Mutating a nanobody against a C_GCAxxG_C_C family protein

The starting design is a 112-residue nanobody (VHH) that sits across helices and a short loop of its target, a C_GCAxxG_C_C family protein from Bacillota. All structures and binding effects described here are computed, not measured.

Target sequence: MTRMEETEALRARTDVHYNCCQSVLVPFADLCGLDKETAFKLGANFGSGMRHGSTCGAVTGALMVLGLAGKGADEATALMRRFREKNQVLDCANLLRLAKERGEERKCHCDRMVYEAVELLEELLGGE

Starting design: EVQLVESGGGLVQAGGSLRLSCVASGISIRRSFLAWYRQPPGNERDWVATIGLGKTYYADSVKGRFTVSRDNAKNTLYLQMNSLEPEDTATYYCWDTKNNIWGQGTLVTVSS

Folding the sequences together gives this model.
């Protein structure tokens, strides 16, 4: 199962809620030296922009993966720049405002944010 | 070269059906988030439907009437539109979010 396929499966679950951060982090847990339960707990308070509309949980989850994979400031900056080039902003509150202006359903928007972050991670990690 | 080309628009009476196609070339659509948007005359472009990896999403105004689907073998995105209303009149565009590419649009006119 690819990391993207696992991410899709987590976002489709109705029995356990995976927030945007968990949905990015958990599929990469093995690369990060974490078991999936620990990754789930680590990401638990980073959904909805750290529960306060700040930095998108998908972005924070991706930054956690980069750090644990031994990547530094250059990769982190590249991830955030490429995300912002596609989405204009990094914060959950403004991302949701822009999605609402387009008429896009919140779940659709949040799923798209997660998948874009996973894609950027795979590109920056070289397909690991 | 990467292109998206919409087709299948036309004139239809209220209550009728149309199937729109969006054919991709130069890229595979297999793992892309693909969206349909529409622009009513004189108005802003509005979201209609999205197909992601294993899930579909619909605007409230079209739920139950429109179905988005993908044929990977034909590299084509579809929008099946049923129970059409005059308010569905618009130019319909497809969007590949991965590559940030839009099609040229296909006009749908629903007469009362």
């Amino acid at each position: 199962m690819t990391r993207m396929e696992e991410t899709e499966a987590l976002r489709a679950r109705t029995d356990v809620h995976y927030n945007c951060c968990q949905s990015v982090l958990v599929p990469f847990a093995d690369l990060c030296g974490l078991d999936k339960e620990t990754a789930f707990k680590l990401g638990a308070n980073f959904g909805s922009g750290m529960r306060h509309g700040s930095t998108c949980g998908a972005v924070t989850g991706a930054l956690m993966v980069l750090g644990l994979a031994g990547k530094g400031a250059d990769e982190a900056t590249a991830l955030m720049r490429r995300f912002r080039e596609k989405n204009q902003v990094l914060d959950c509150a403004n991302l949701l405002r822009l999605a609402k202006e387009r008429g896009e359903e919140r779940k659709c928007h949040c799923d798209r944010m997660v998948y874009e972050a996973v894609e950027l991670l795979e590109e920056l990690l070289g397909g690991e | 070269e990467v292109q998206l080309v919409e087709s299948g628009g036309g004139l239809v009476q209220a209550g009728g059906s149309l199937r729109l196609s969006c054919v991709a070339s130069g890229i595979s659509i297999r793992r892309s988030f693909l969206a349909w948007y529409r622009q009513p005359p004189g108005n802003e472009r509005d979201w209609v439907a999205t197909i992601g990896l294993g899930k579909t999403y619909y605007a409230d105004s079209v739920k139950g009437r429109f179905t988005v689907s993908r044929d990977n073998a034909k590299n084509t995105l579809y929008l099946q539109m049923n129970s059409l209303e005059p308010e569905d009149t618009a130019t319909y565009y497809c969007w590949d979010t991965k590559n940030n590419i839009w099609g040229q649009g296909t006009l749908v006119t629903v007469s009362s």

Numbering is sequential along each chain, with no antibody scheme. Binder Phe33, in CDR1, rests on target Asp111, Arg112 and Tyr115. Framework Trp47 lies along the target's loop from Gly103 to Glu105, touches its Cys108 and shares a backbone hydrogen bond with its Arg102. CDR2 spans from target Met4 and Glu8 to Lys107 and Cys108, while CDR3 reaches target Lys86, Arg112 and Glu119. Each candidate mutates the best design so far, initially this one, and is compared with it.

When p.Phe33Leu is introduced, predicted binding to the target declines. Leucine stays hydrophobic but lacks the broad ring that covers target Asp111, Arg112 and Tyr115. The candidate has no reliable pose, so lost packing is only a likely explanation.

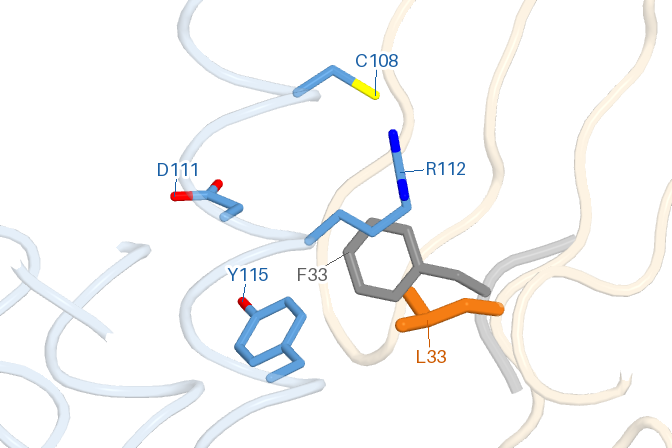
The p.Phe33Leu mutation, with the old side chain gray, the new one orange, and target Cys108, Asp111, Arg112 and Tyr115 blue. Dashes in these pictures mark polar contacts in a single prediction; a bond that most other predictions lack is treated as absent in the text.

Due to p.Phe33Asp, the modelled interaction is undermined. Aspartate could in principle pair with target Arg112, but it gives up the ring and brings negative charge near target Asp111. Either may matter, though the binder's placement is uncertain.

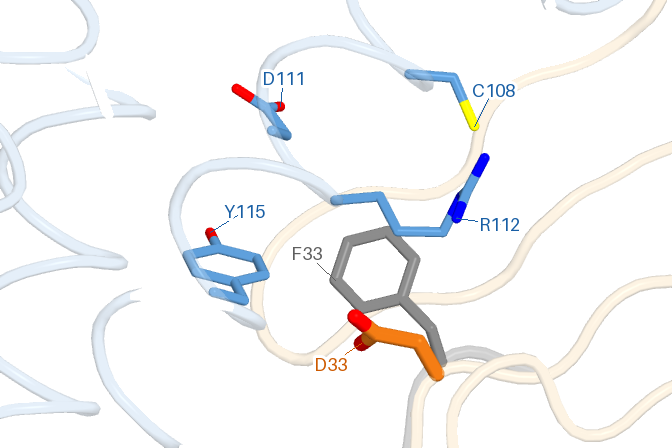
The p.Phe33Asp mutation laid onto the earlier pose, beside target Asp111, Arg112 and Tyr115.

With p.Arg31Phe, p.Phe33Leu, p.Gly54Ser and p.Thr97Ile applied, binding is expected to be reduced. Beforehand, binder Arg31 grazes target Thr2, the Gly54 backbone hydrogen-bonds to target Glu8, and Thr97 leans on target Arg112. The new contacts are unresolved, and the leucine, already unfavorable alone, may contribute.

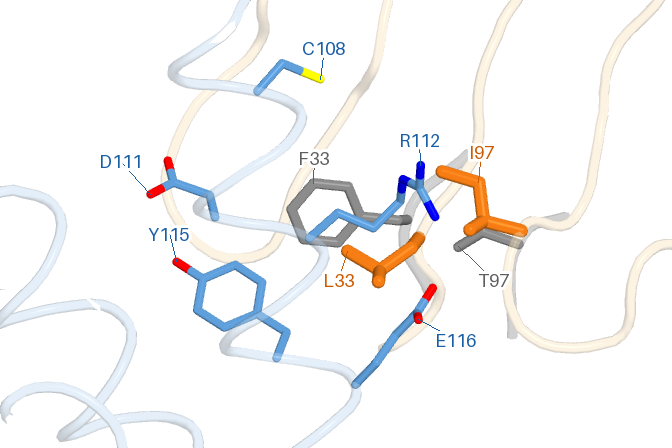
The p.Phe33Leu and p.Thr97Ile mutations overlaid on the earlier pose, near target Arg112, Tyr115 and Glu116.

Bearing p.Thr50Trp, the binder is predicted to hold the target less strongly. Its small Thr50, in CDR2, fits against target Cys108. A bulky indole plausibly crowds that spot, although no dependable pose confirms a clash.

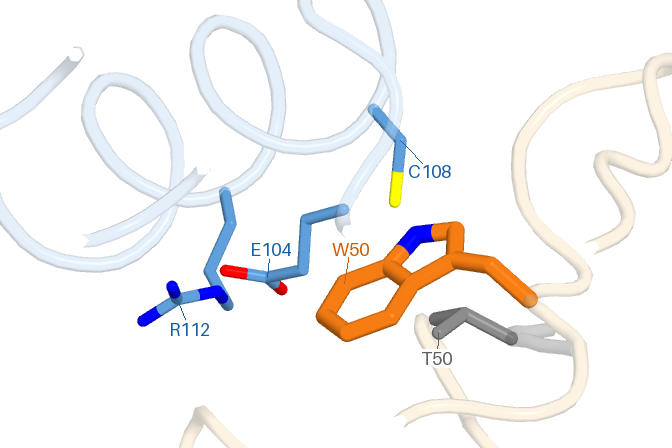
The p.Thr50Trp mutation with target Glu104, Cys108 and Arg112.

When p.Phe33Trp, p.Tyr57Trp, p.Thr97His and p.Lys98Asp are introduced together, computed binding declines. Binder Tyr57 originally lies against target Lys107, Cys108 and Asp111, hydrogen-bonding to the last, and binder Lys98 forms a salt bridge with target Glu119. The new arrangement is unclear, but losing the hydroxyl and reversing the charge could disrupt both polar links.

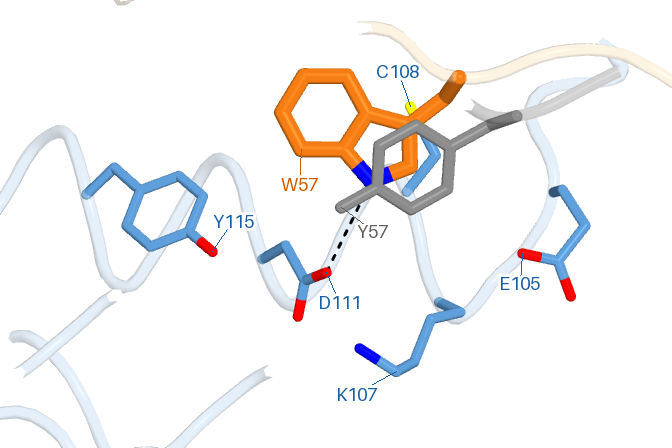
The p.Tyr57Trp mutation with target Lys107, Cys108, Asp111 and Tyr115.

Due to p.Phe33Ile and p.Thr50Ile, the predicted interaction is weakened. Branched aliphatic side chains replace the ring on target Tyr115 and the threonine on target Cys108. No convincing pose emerges, which suggests that hydrophobicity alone does not satisfy this patch.

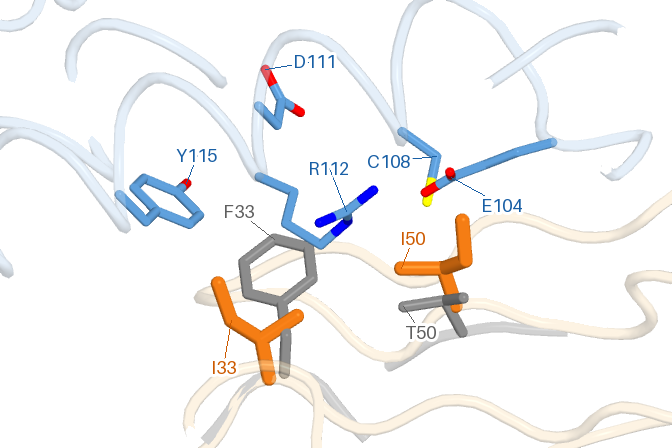
The p.Phe33Ile and p.Thr50Ile mutations placed on the earlier pose, near target Cys108, Arg112 and Tyr115.

With p.Phe33Tyr, p.Thr50Val, p.Gly54Ala and p.Tyr57Leu applied, modelled binding is reduced. The first three are chemically modest, while leucine cannot reproduce the tyrosine's hydrogen bond to target Asp111. With the pose uncertain and four positions altered, no single cause can be assigned.

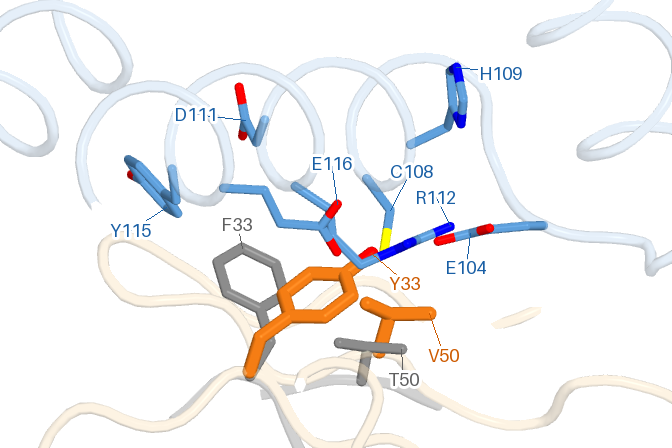
The p.Phe33Tyr and p.Thr50Val mutations laid onto the earlier pose, with target Cys108, Asp111, Arg112 and Tyr115.

Bearing p.Arg31Tyr, p.Gly54Asn, p.Lys55Ser and p.Thr97Val, the nanobody is expected to bind less strongly. Serine removes the positive charge that binder Lys55 holds near target Lys107, and valine removes a hydroxyl beside target Arg112. The candidate cannot be placed reliably, so contacts do not explain the result.

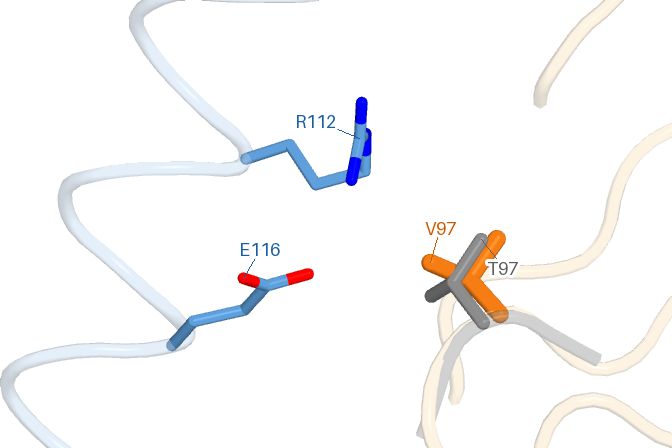
The p.Thr97Val mutation beside target Arg112 and Glu116.

When p.Arg31Ser, p.Phe33Asn, p.Gly54Ser and p.Thr97Glu are introduced, predicted binding falls. Glutamate could complement target Arg112, but a small, polar asparagine offers little surface to target Tyr115. Without a settled pose, the balance between these effects is unknown.

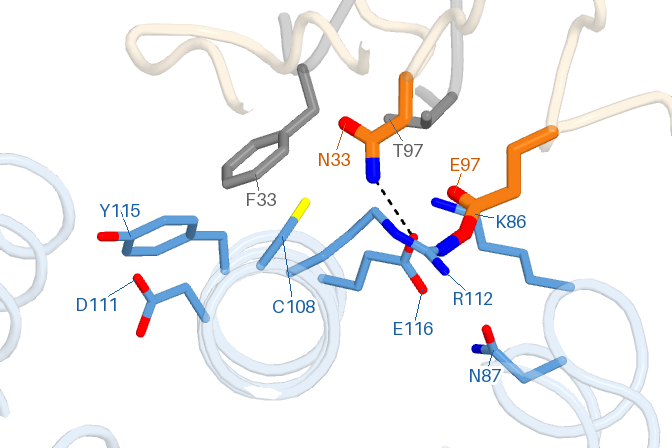
The p.Phe33Asn and p.Thr97Glu mutations with target Lys86, Arg112, Tyr115 and Glu116.

Due to p.Arg31Gly, p.Tyr57Phe, p.Thr97Ile and p.Lys98Leu, the computed interaction is undermined. The binder gives up the hydroxyl suited to target Asp111 and the charge that pairs with target Glu119. Those losses are plausible causes, though the replacement contacts remain undetermined.

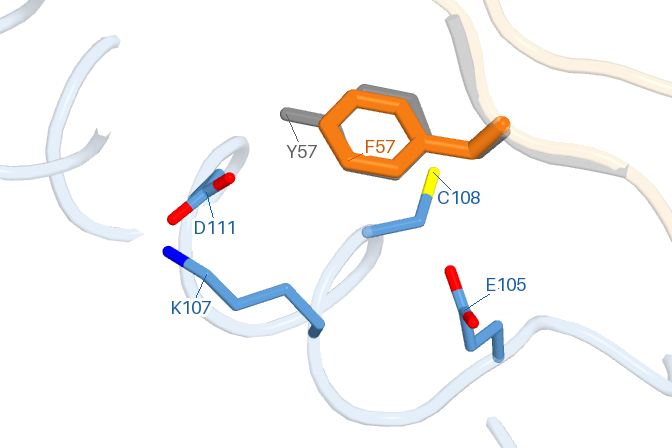
The p.Tyr57Phe mutation overlaid on the earlier pose, beside target Lys107, Cys108 and Asp111.

With p.Gly54Arg and p.Tyr57Gln applied, binding is predicted to be reduced. Arginine might suit nearby target Glu8, but flexible glutamine lacks the flat surface that tyrosine lays against target Lys107 and Cys108. No trustworthy pose results, and the starting design remains the best design so far.

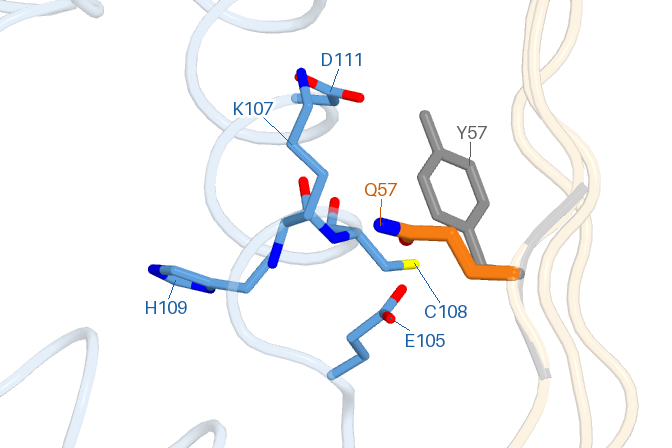
The p.Tyr57Gln mutation placed on the earlier pose, near target Lys107, Cys108 and Asp111.

Bearing p.Gly54Asn and p.Thr97Asp, the nanobody is predicted to bind far more strongly, and both mutations are carried forward. Binder Asn54 keeps the backbone hydrogen bond to target Glu8 and adds packing against it. Where threonine only leans on target Arg112, Asp97 forms salt bridges with target Lys86 and Arg112, plus a backbone hydrogen bond to that lysine. This pairing presumably outweighs its closeness to the negative target Glu116.

Elsewhere, binder Tyr37, Trp95 and Asn100 settle against target Arg102, Arg112 and Lys86 respectively, while binder Leu53 loses packing with target Tyr115. The contacts point toward the aspartate, but neither mutation is tested alone.

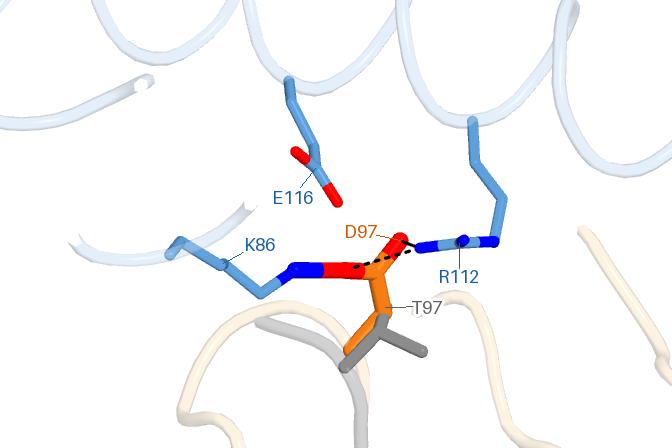
The p.Thr97Asp mutation among target Lys86, Arg112 and Glu116.

When p.Asn54Tyr and p.Asp97Ser are introduced into the best design so far, modelled binding declines sharply. Tyrosine still touches target Glu8 but loses the backbone hydrogen bond. Serine only brushes target Lys86 and Arg112, and the loss of both salt bridges probably matters. Binder Lys98 gains a backbone hydrogen bond to target Lys86 as binder Asn100 loses its packing there. Neither mutation is kept.

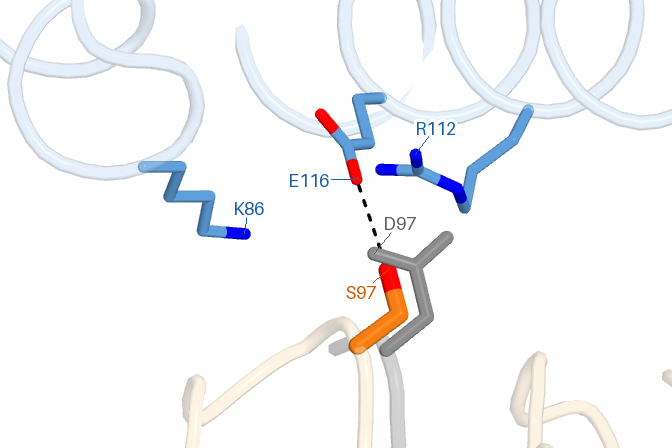
The p.Asp97Ser mutation among target Lys86, Arg112 and Glu116.

Due to p.Lys55Thr, the predicted interaction is reinforced, making this the best design so far. The CDR2 lysine sits near target Lys107, whereas neutral threonine merely skims target Glu8 and Ala12, so relief of charge repulsion is a reasonable explanation. Binder Arg31 also switches its salt bridge from target Glu5 to Glu122, and binder Asn54 loses packing with target Glu8.

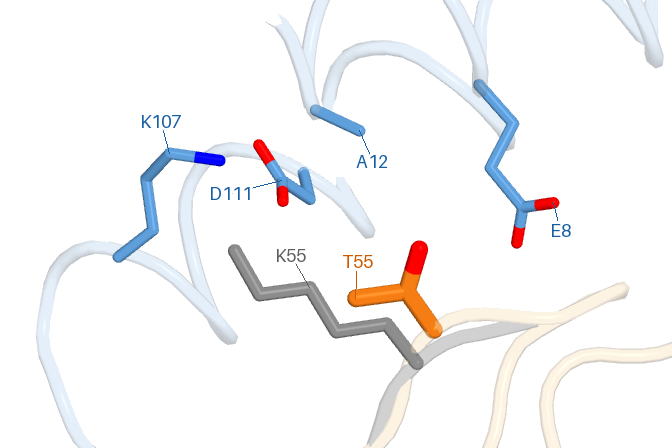
The p.Lys55Thr mutation with target Glu8, Ala12, Lys107 and Asp111.

With p.Phe33Leu and p.Asn54Arg applied, expected binding is greatly reduced, and the pair is dropped. It removes the ring over target Asp111, Arg112 and Tyr115, along with an asparagine that hydrogen-bonds to target Glu8. There is no reliable pose to show which loss matters more.

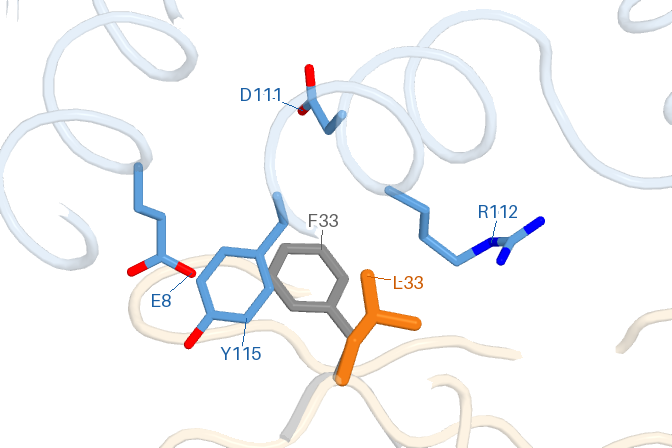
The p.Phe33Leu mutation laid onto the earlier pose, with target Glu8, Asp111, Arg112 and Tyr115.

Bearing p.Gly52His, the nanobody is computed to bind far less strongly, and the candidate is set aside. Binder Gly52 hardly reaches target Glu8, while histidine meets target Tyr115. However, the neighboring binder Leu53 loses its packing against target Met4 and Glu5, and binder Arg31 returns from target Glu122 to Glu5. In this version of CDR2, the added ring may displace its neighbor.

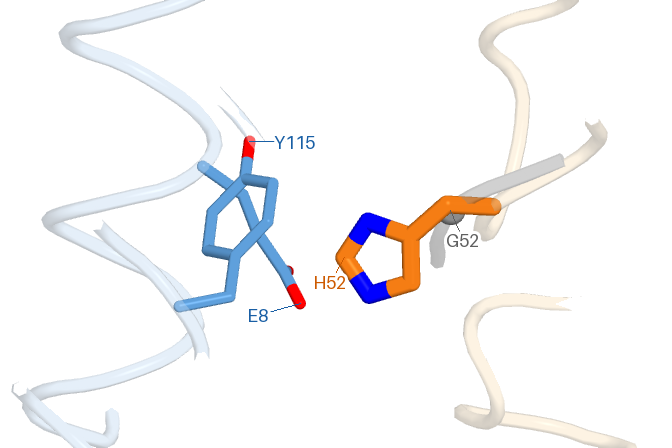
The p.Gly52His mutation beside target Glu8 and Tyr115.

When p.Thr55Ser and p.Asp97Leu are introduced, predicted binding drops steeply, so neither is retained. Serine trims a residue with little target contact, while leucine removes the charge bridging target Lys86 and Arg112. The latter seems the likelier cause, although the mutations are not separated and the pose is uncertain.

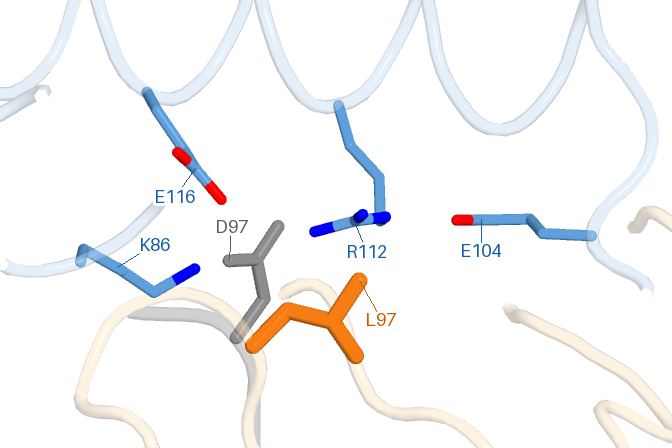
The p.Asp97Leu mutation overlaid on the earlier pose, near target Lys86, Arg112 and Glu116.

Due to p.Phe33Leu, p.Gly52His, p.Leu53Ile and p.Asn54Arg, the modelled interaction is reinforced, and all four are kept. Binder His52 nestles against target Met4, Glu8 and Tyr115 and hydrogen-bonds to that glutamate. It takes over much of the surface held by binder Leu53, whose replacement only grazes the target. Binder Leu33 retains target Arg112 and Tyr115 but not Asp111, and binder Arg54 keeps the backbone hydrogen bond to target Glu8.

Binder Thr55 gains packing with target Glu8, Tyr57 a hydrogen bond to target Tyr115, and Lys98 a salt bridge with target Glu123, while Arg31 loses its bridge to target Glu122. Three of these mutations fare badly in smaller sets on the same design, so their effects appear interdependent. Isoleucine may make room for the histidine, but it is never tested alone.

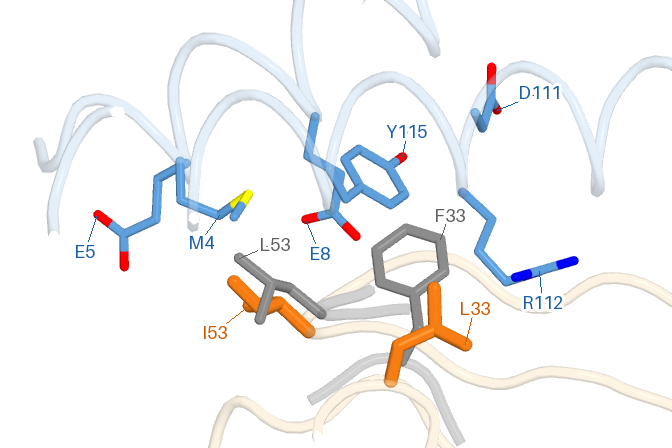
The p.Leu53Ile and p.Phe33Leu mutations with target Met4, Glu5, Glu8, Asp111, Arg112 and Tyr115.

This last candidate is the best overall, with a confidently modelled interface and far better predicted binding than the start. It carries p.Phe33Leu, p.Gly52His, p.Leu53Ile, p.Gly54Arg, p.Lys55Thr and p.Thr97Asp.

Final design: EVQLVESGGGLVQAGGSLRLSCVASGISIRRSLLAWYRQPPGNERDWVATIHIRTTYYADSVKGRFTVSRDNAKNTLYLQMNSLEPEDTATYYCWDDKNNIWGQGTLVTVSS

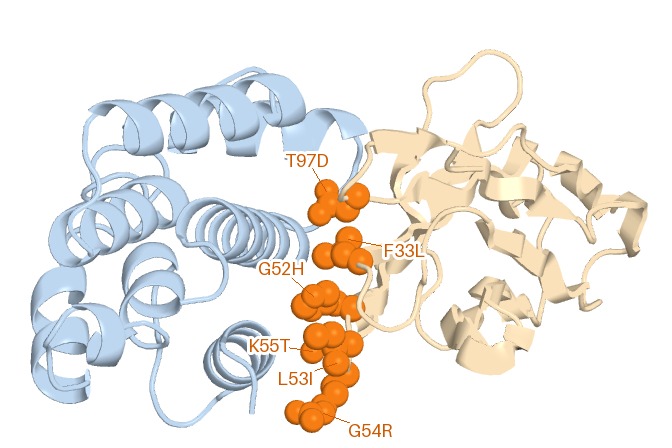
The whole final complex, with the target pale blue, the binder pale orange, and side chains that differ from the start as orange spheres.

The predictions favor a binder that matches this target's charges patch by patch. In CDR3, that means aspartate at 97 between target Lys86 and Arg112, and lysine at 98 facing target Glu119 and Glu123. Binder Arg31 pairs with target Glu5, while position 55 does better as a neutral threonine than as a lysine near target Lys107.

The favored packing comes from binder Trp47 along the target loop, a small residue at 50 against target Cys108, and tyrosine at 57 hydrogen-bonding to target Asp111 and Tyr115, supported by binder Tyr37, Trp95 and Asn100. Binder position 33 suits a hydrophobic side chain over target Arg112 and Tyr115, and CDR2 does best when it covers target Met4 and hydrogen-bonds to target Glu8. Leu33, His52 and Arg54 are favored in the binder only as a set with Ile53.

The predictions argue against aspartate at binder position 33, tryptophan at 50, and adopting that set piecemeal. Candidates that replace binder Tyr57, Asp97 or Lys98 also fare worse, though always alongside other mutations.